# Antibody Fv variants against a Polaribacter plasmid stabilization protein

A tryptophan on a strand near the N terminus distinguished the site examined on the Polaribacter plasmid stabilization protein. The site also included helical surfaces bearing aromatic, aliphatic and acidic side chains, and a loop leading into another strand. All structures were generated by modelling, and all effects on binding were computed rather than measured.

Target sequence: MIIKWTDLAYDSFEDEIDFIINKWNKKEALKFSVLVQGFLILLEENPYLGKMSSYKGFRQFVLSTQTKIWYKIDEKMEIIYISFFWNNKKHPTNLIKYLK

Starting Fv: VH: DVQLQESGPSLVKPSQTLSLTCSVTGDSVSNRGWSWIRKFPGNRLEYMGYVTRKGVATYNPSLKSRISITRDTSKNQYYLDLNSVTTEDTATYYCANINLNYWGQGTLVTVSA VL: DIVLTQSPATLSVTPGNSVSLSCRASQSVGFILHWYQQKSHESPRLLIKYAIVRMSGIPSRFRGRGRGTRFRLSINSVETEDFGMYFCQQDDDFPPTFGGGTKLEIK

Residues were numbered sequentially along each chain, not by an antibody convention. Each variant was made from and compared with the parent sequence, meaning the best design up to that point.

## Heavy-chain N99->K

The heavy-chain N99->K variant was predicted to bind worse and was dropped. In CDR-H3, N99 had hydrogen-bonded to the backbone of target M1 and packed against target E44. Lysine might have complemented the nearby glutamates, but no reliable binding pose emerged, leaving the cause uncertain.

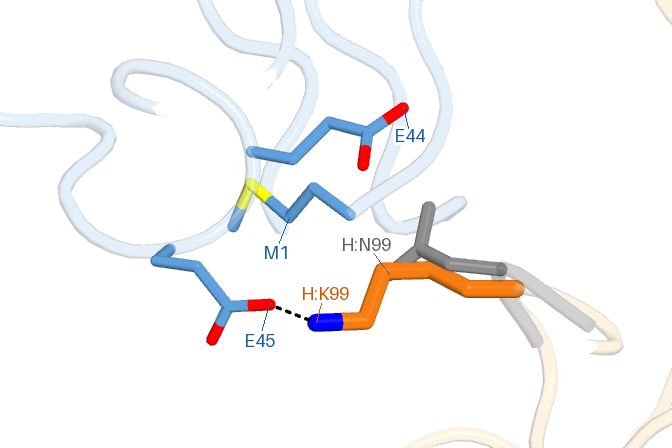
Heavy-chain N99->K near target M1, E44 and E45, with the old side chain gray, the new one orange and target residues blue. These views use one predicted model apiece and draw its polar contacts as dashes; only those that persist from model to model count as bonds in the text.

## Heavy-chain I98->P

When heavy-chain I98->P was introduced, predicted binding improved, and the variant became the parent sequence. Both side chains packed against target I2. Heavy-chain T58 gained contact with target M77, while heavy-chain T52 lost its hydrogen bond to the target K76 backbone. Proline may have stiffened CDR-H3 while preserving nonpolar packing, although the contacts alone did not explain the gain.

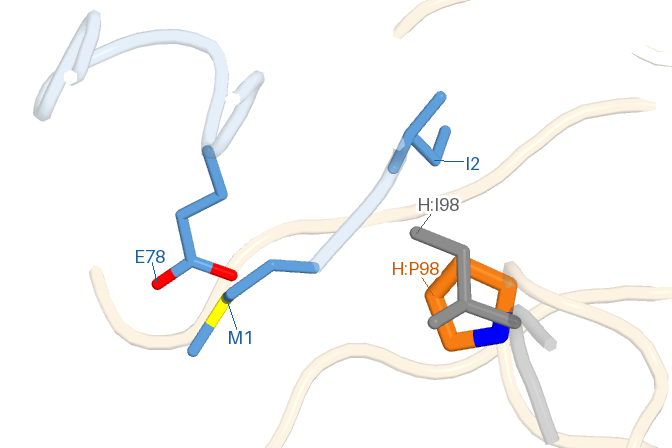
Heavy-chain I98->P with target M1, I2 and E78.

## Heavy-chain N99->L

With heavy-chain N99->L, predicted binding deteriorated sharply. Leucine resembles asparagine in size, but its side chain could not replace the hydrogen bond to the target M1 backbone. That loss may have mattered in this parent sequence, though the variant could not be placed with confidence.

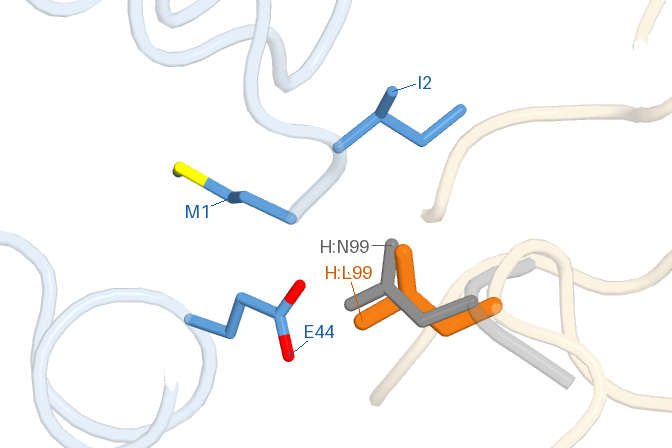
Heavy-chain N99->L with target M1, I2 and E44.

## Heavy-chain G33->A + N99->L

Heavy-chain G33->A + N99->L greatly hurt predicted binding. G33, in CDR-H1, had only grazed target E78, and N99 had bonded to target M1. No dependable pose was obtained. Since leucine alone had been similarly damaging, the added methyl group evidently offered no rescue, but its own effect was unknown.

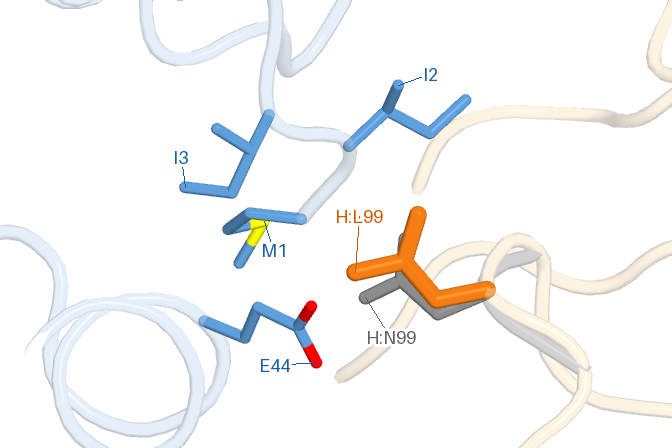
Heavy-chain N99->L, with the variant overlaid on the earlier design's pose, near target M1, I2, I3 and E44.

## Light-chain I32->E

The Fv carrying light-chain I32->E was predicted to bind more loosely. In CDR-L1, isoleucine had packed against target W5, whereas glutamate hydrogen-bonded to that residue's backbone. The new bond apparently did not repay the lost nonpolar contact and the cost of drawing a carboxylate away from water.

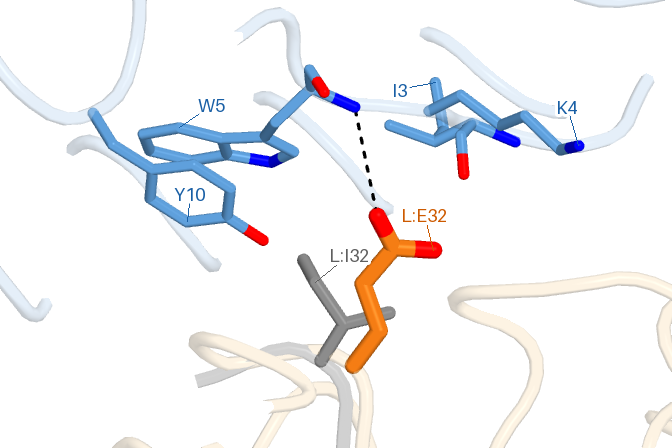
Light-chain I32->E with target I3, K4, W5 and Y10.

## Heavy-chain N99->L + light-chain G30->H

The heavy-chain N99->L + light-chain G30->H variant was predicted to bind far worse and was discarded. It removed the amide that bonded to target M1 and added a ring in CDR-L1, where glycine had scarcely reached target Y10. The pose was unreliable, and the leucine's earlier effect sufficed to account for the decline.

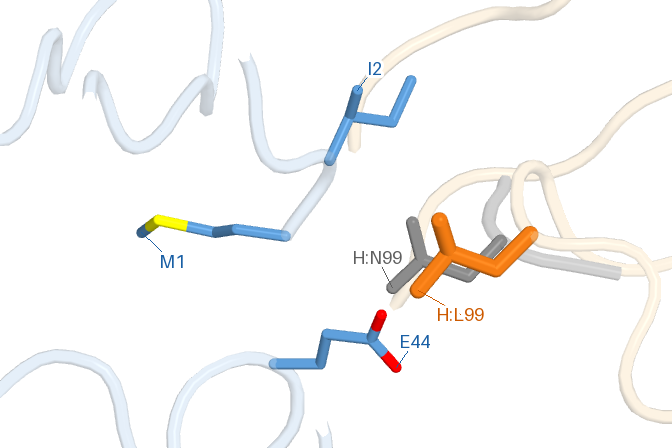
Heavy-chain N99->L with target M1, I2 and E44.

## Light-chain G30->H

When light-chain G30->H was introduced alone, predicted binding was essentially unchanged. Histidine packed against target Y10, making a ring contact unavailable to glycine, but light-chain I32 lost its packing on target W5. These changes may have offset each other, and the mutation was not retained.

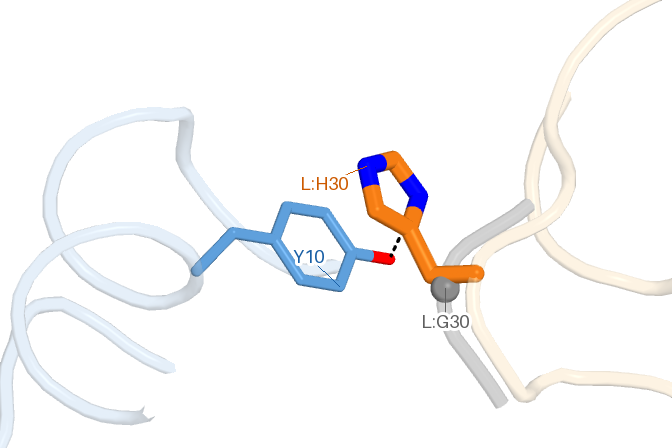
Light-chain G30->H beside target Y10.

## Heavy-chain T58->I + light-chain K49->Q

For heavy-chain T58->I + light-chain K49->Q, predicted binding fell steeply. T58, in CDR-H2, had contacted target M77. The framework residue K49 had lain against target I41 and formed a salt bridge with target E44, which neutral glutamine could not reproduce. Charge loss was a plausible cause, but no trustworthy pose emerged and neither mutation was tested alone.

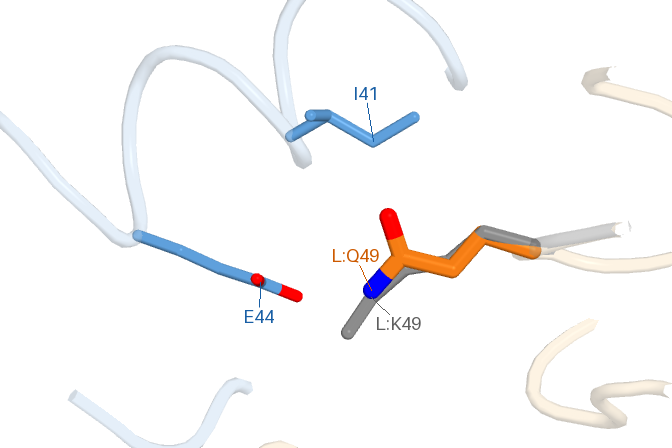
Light-chain K49->Q, with the variant overlaid on the earlier design's pose, near target I41 and E44.

## Heavy-chain P98->E + light-chain D93->I

Heavy-chain P98->E + light-chain D93->I was neutral for predicted binding. Glutamate kept the packing on target I2 and added a hydrogen bond to the target M1 backbone. Light-chain position 93, in CDR-L3, remained marginal to target K4, while the light-chain D91 backbone gained a hydrogen bond to that lysine. The added bonds brought no net benefit, and the parent sequence stood.

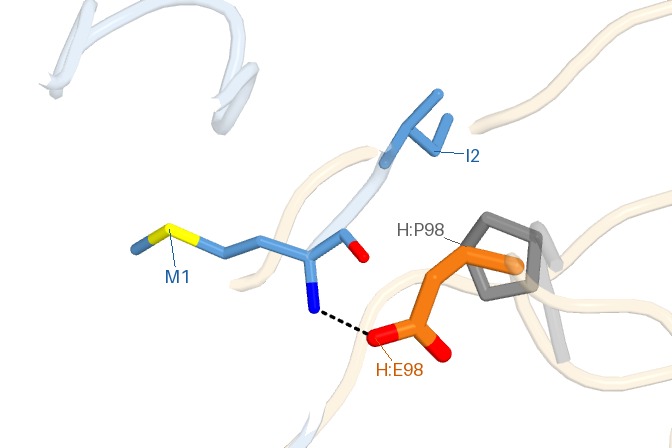
Heavy-chain P98->E with target M1 and I2.

## Heavy-chain N99->D + light-chain I52->S

The Fv with heavy-chain N99->D + light-chain I52->S was predicted to bind much more loosely. Aspartate replaced the amide bonded to target M1 with a negative charge near target E44. In CDR-L2, serine removed much of a side chain that had packed on target V34 and Q37. Either could have been costly, and the uncertain pose did not distinguish them.

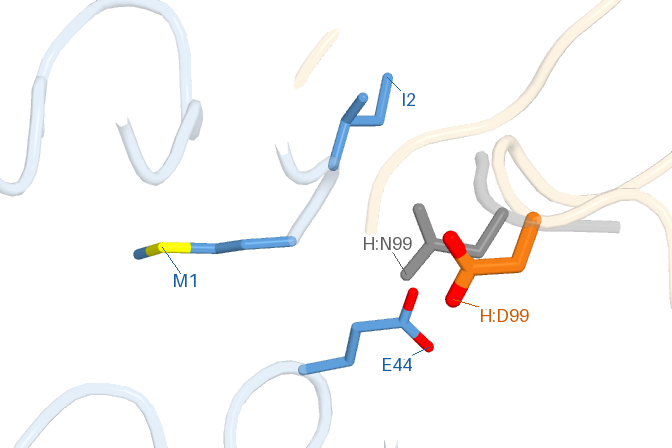
Heavy-chain N99->D with target M1, I2 and E44.

## Light-chain G30->H + D91->S

The light-chain G30->H + D91->S variant was predicted to bind better and became the parent sequence. Histidine again packed on target Y10. In CDR-L3, D91 had only brushed target I2, I3 and K4, and serine merely brushed I3. Heavy-chain T58 lost contact with target M77.

Because histidine alone had been neutral, the gain pointed to serine, at least alongside histidine. Removing a poorly paired charge beside nonpolar strand residues may have helped.

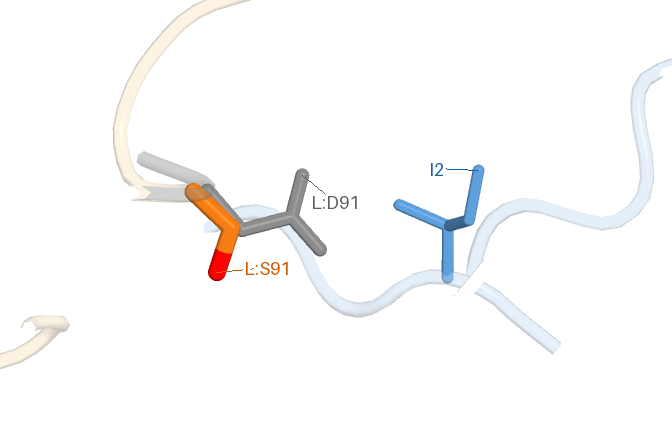
Light-chain D91->S near target I2.

## Light-chain I32->L

When light-chain I32->L was introduced, predicted binding remained about the same, and isoleucine was kept. In this parent sequence, isoleucine lay only loosely against target W5 and Y10, whereas leucine packed along target I3, K4 and W5.

In the heavy chain, T58 regained target M77, N99 packed on target E44, and N101 hydrogen-bonded to E44. However, light-chain F31 lost target L40, and light-chain D92 lost its hydrogen bond to target Y10. The gains and losses appeared to balance.

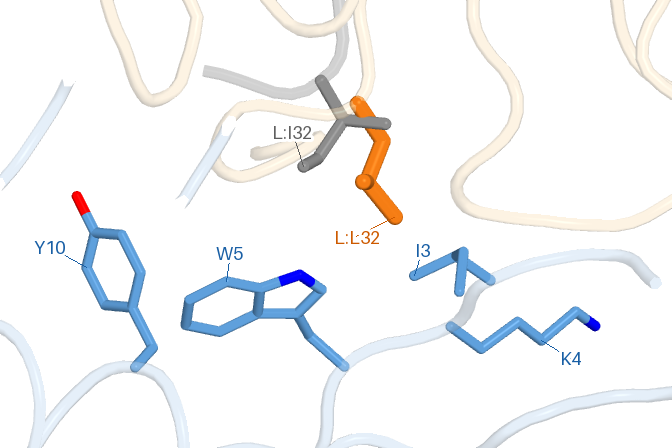
Light-chain I32->L with target I3, K4, W5 and Y10.

## Heavy-chain Y50->N + light-chain Y50->P

With heavy-chain Y50->N + light-chain Y50->P, predicted binding deteriorated severely, and no credible pose remained. The CDR-H2 tyrosine had packed on target I2 and hydrogen-bonded to the target M77 backbone. The CDR-L2 tyrosine had covered target Q37, L40 and I41 and hydrogen-bonded to target E44. Both replacements offered less surface, and proline may also have distorted its loop, but their effects were not separated.

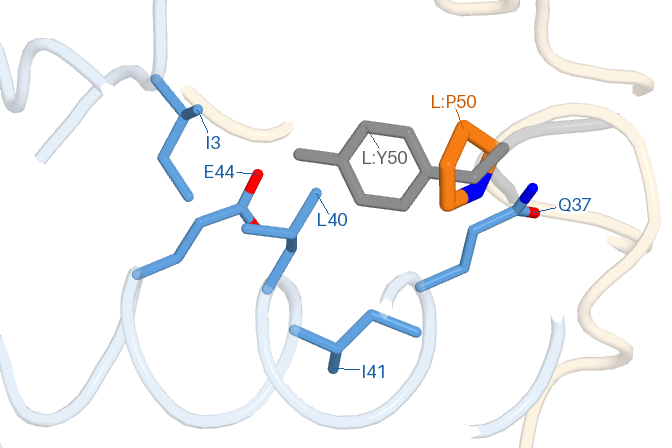
Light-chain Y50->P with target I3, Q37, L40, I41 and E44.

## Heavy-chain N99->D + light-chain Y50->M

Heavy-chain N99->D + light-chain Y50->M hurt predicted binding substantially. Aspartate lost the bond to target M1 and packed on target E44, with its charge close to both E44 and E45. Methionine retained target Q37 and I41 but lost the L40 contact and the hydrogen bond to E44. Charge repulsion and poorer coverage of the helix could both have contributed.

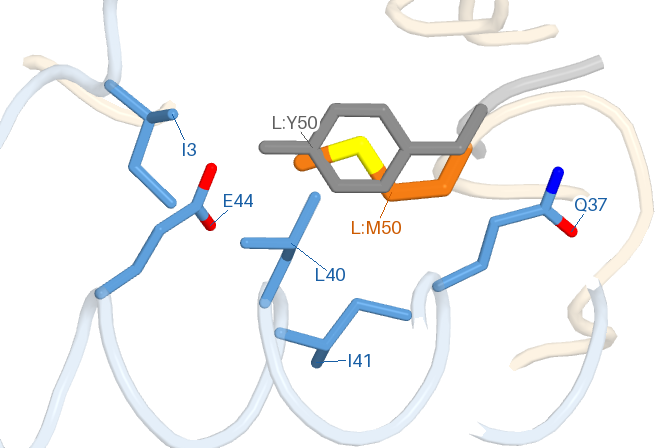
Light-chain Y50->M with target I3, Q37, L40, I41 and E44.

## Light-chain H30->M + D92->I

The Fv carrying light-chain H30->M + D92->I was predicted to bind about as tightly as the parent sequence and was not advanced. Flexible methionine reached target W5, Y10 and F13, where histidine had contacted only Y10. In CDR-L3, isoleucine replaced aspartate's hydrogen bond to Y10 with packing. Broader nonpolar coverage may simply have compensated for the lost bond.

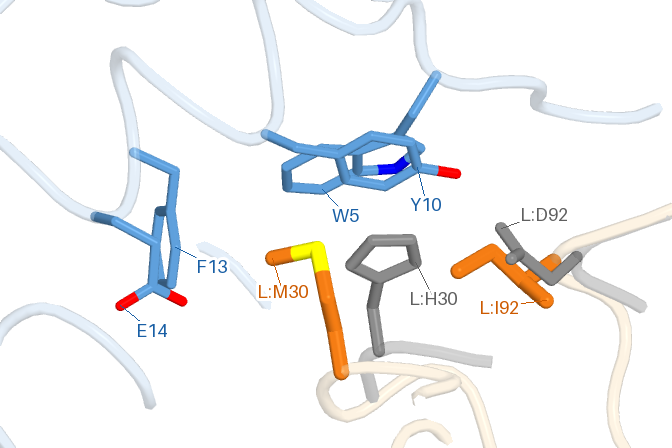
Light-chain H30->M + D92->I with target W5, Y10, F13 and E14.

## Heavy-chain Y50->I + V56->L

The heavy-chain Y50->I + V56->L variant showed neither gain nor loss in predicted binding and was set aside. Isoleucine scarcely touched target I2 and lacked tyrosine's bond to the target M77 backbone. Also in CDR-H2, leucine extended valine's packing on target K76 to M77. Heavy-chain T52 lost M77, while heavy-chain N99 gained contact with target E44. The tyrosine thus appeared dispensable, at least with this leucine present.

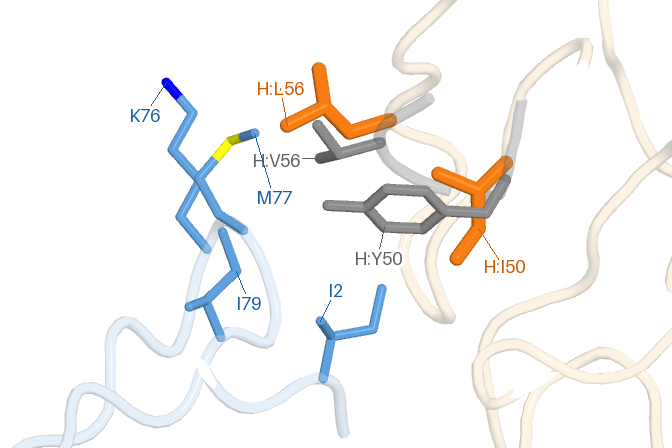
Heavy-chain Y50->I + V56->L with target I2, K76, M77 and I79.

## Heavy-chain N99->L + light-chain D92->K

When heavy-chain N99->L + light-chain D92->K was introduced, predicted binding improved greatly, and both mutations were kept. Leucine exchanged the backbone hydrogen bond for packing on target M1, I2 and E44. Lysine likewise packed against target Y10 where aspartate had hydrogen-bonded to it. Light-chain H30 additionally reached target W5 and F13.

The same leucine had accompanied large predicted losses in a parent sequence that still held light-chain G30, D91 and D92. The altered light-chain loops may have allowed a fit in which its packing outweighed the lost bond. Neither mutation was tested alone in this background, so neither could be credited separately.

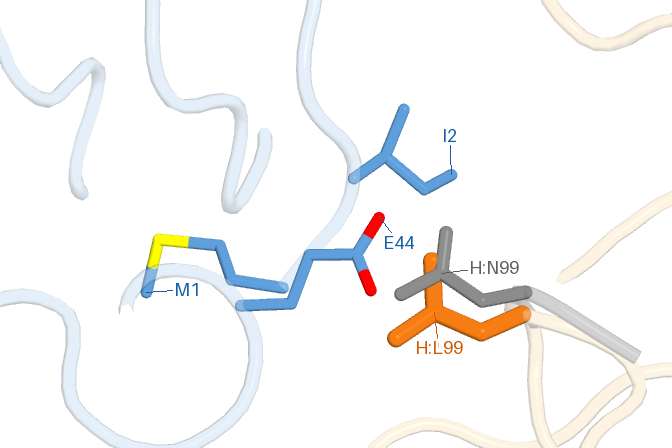
Heavy-chain N99->L with target M1, I2 and E44.

## Final design and site preferences

The best design overall carried heavy-chain I98->P + N99->L and light-chain G30->H + D91->S + D92->K. It was predicted to bind far better than the starting Fv, and its interface was modelled with confidence.

Final Fv: VH: DVQLQESGPSLVKPSQTLSLTCSVTGDSVSNRGWSWIRKFPGNRLEYMGYVTRKGVATYNPSLKSRISITRDTSKNQYYLDLNSVTTEDTATYYCANPLLNYWGQGTLVTVSA VL: DIVLTQSPATLSVTPGNSVSLSCRASQSVHFILHWYQQKSHESPRLLIKYAIVRMSGIPSRFRGRGRGTRFRLSINSVETEDFGMYFCQQSKDFPPTFGGGTKLEIK

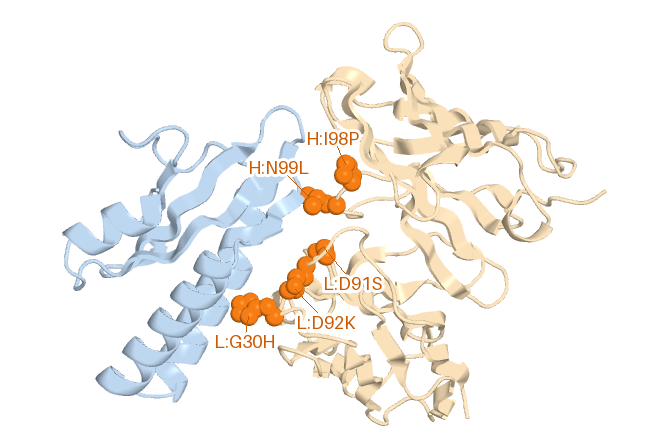
The final complex, with the target pale blue, the Fv pale orange and side chains differing from the start shown as orange spheres.

The predictions favored aromatic and aliphatic packing over target W5, Y10 and F13, supplied by light-chain H30, F31, I32 and the hydrocarbon portion of K92. Light-chain position 32 tolerated leucine but disfavored glutamate, and small, neutral serine was preferred to aspartate at position 91 alongside H30.

On the target helix spanning V34 to E44, the models favored keeping light-chain Y50 for its ring and hydroxyl, K49 for its salt bridge to E44, and I52 for nonpolar packing. Replacements there accompanied large predicted losses, although always with another mutation. Light-chain R67 and heavy-chain R53, never varied, supplied positive charges opposite target E14 and E78. Packing by CDR-H2 around target K76 and M77 appeared more adaptable.

At target M1 and I2, the predictions favored proline over isoleucine at heavy-chain position 98. They favored leucine at position 99 only together with the final light-chain mutations. Lysine at that position was disfavored, as were the variants placing aspartate there beside target E44 and E45. Overall, the predictions favored compatible packing across both chains and the avoidance of poorly paired acidic groups, while extra contacts alone often brought no gain.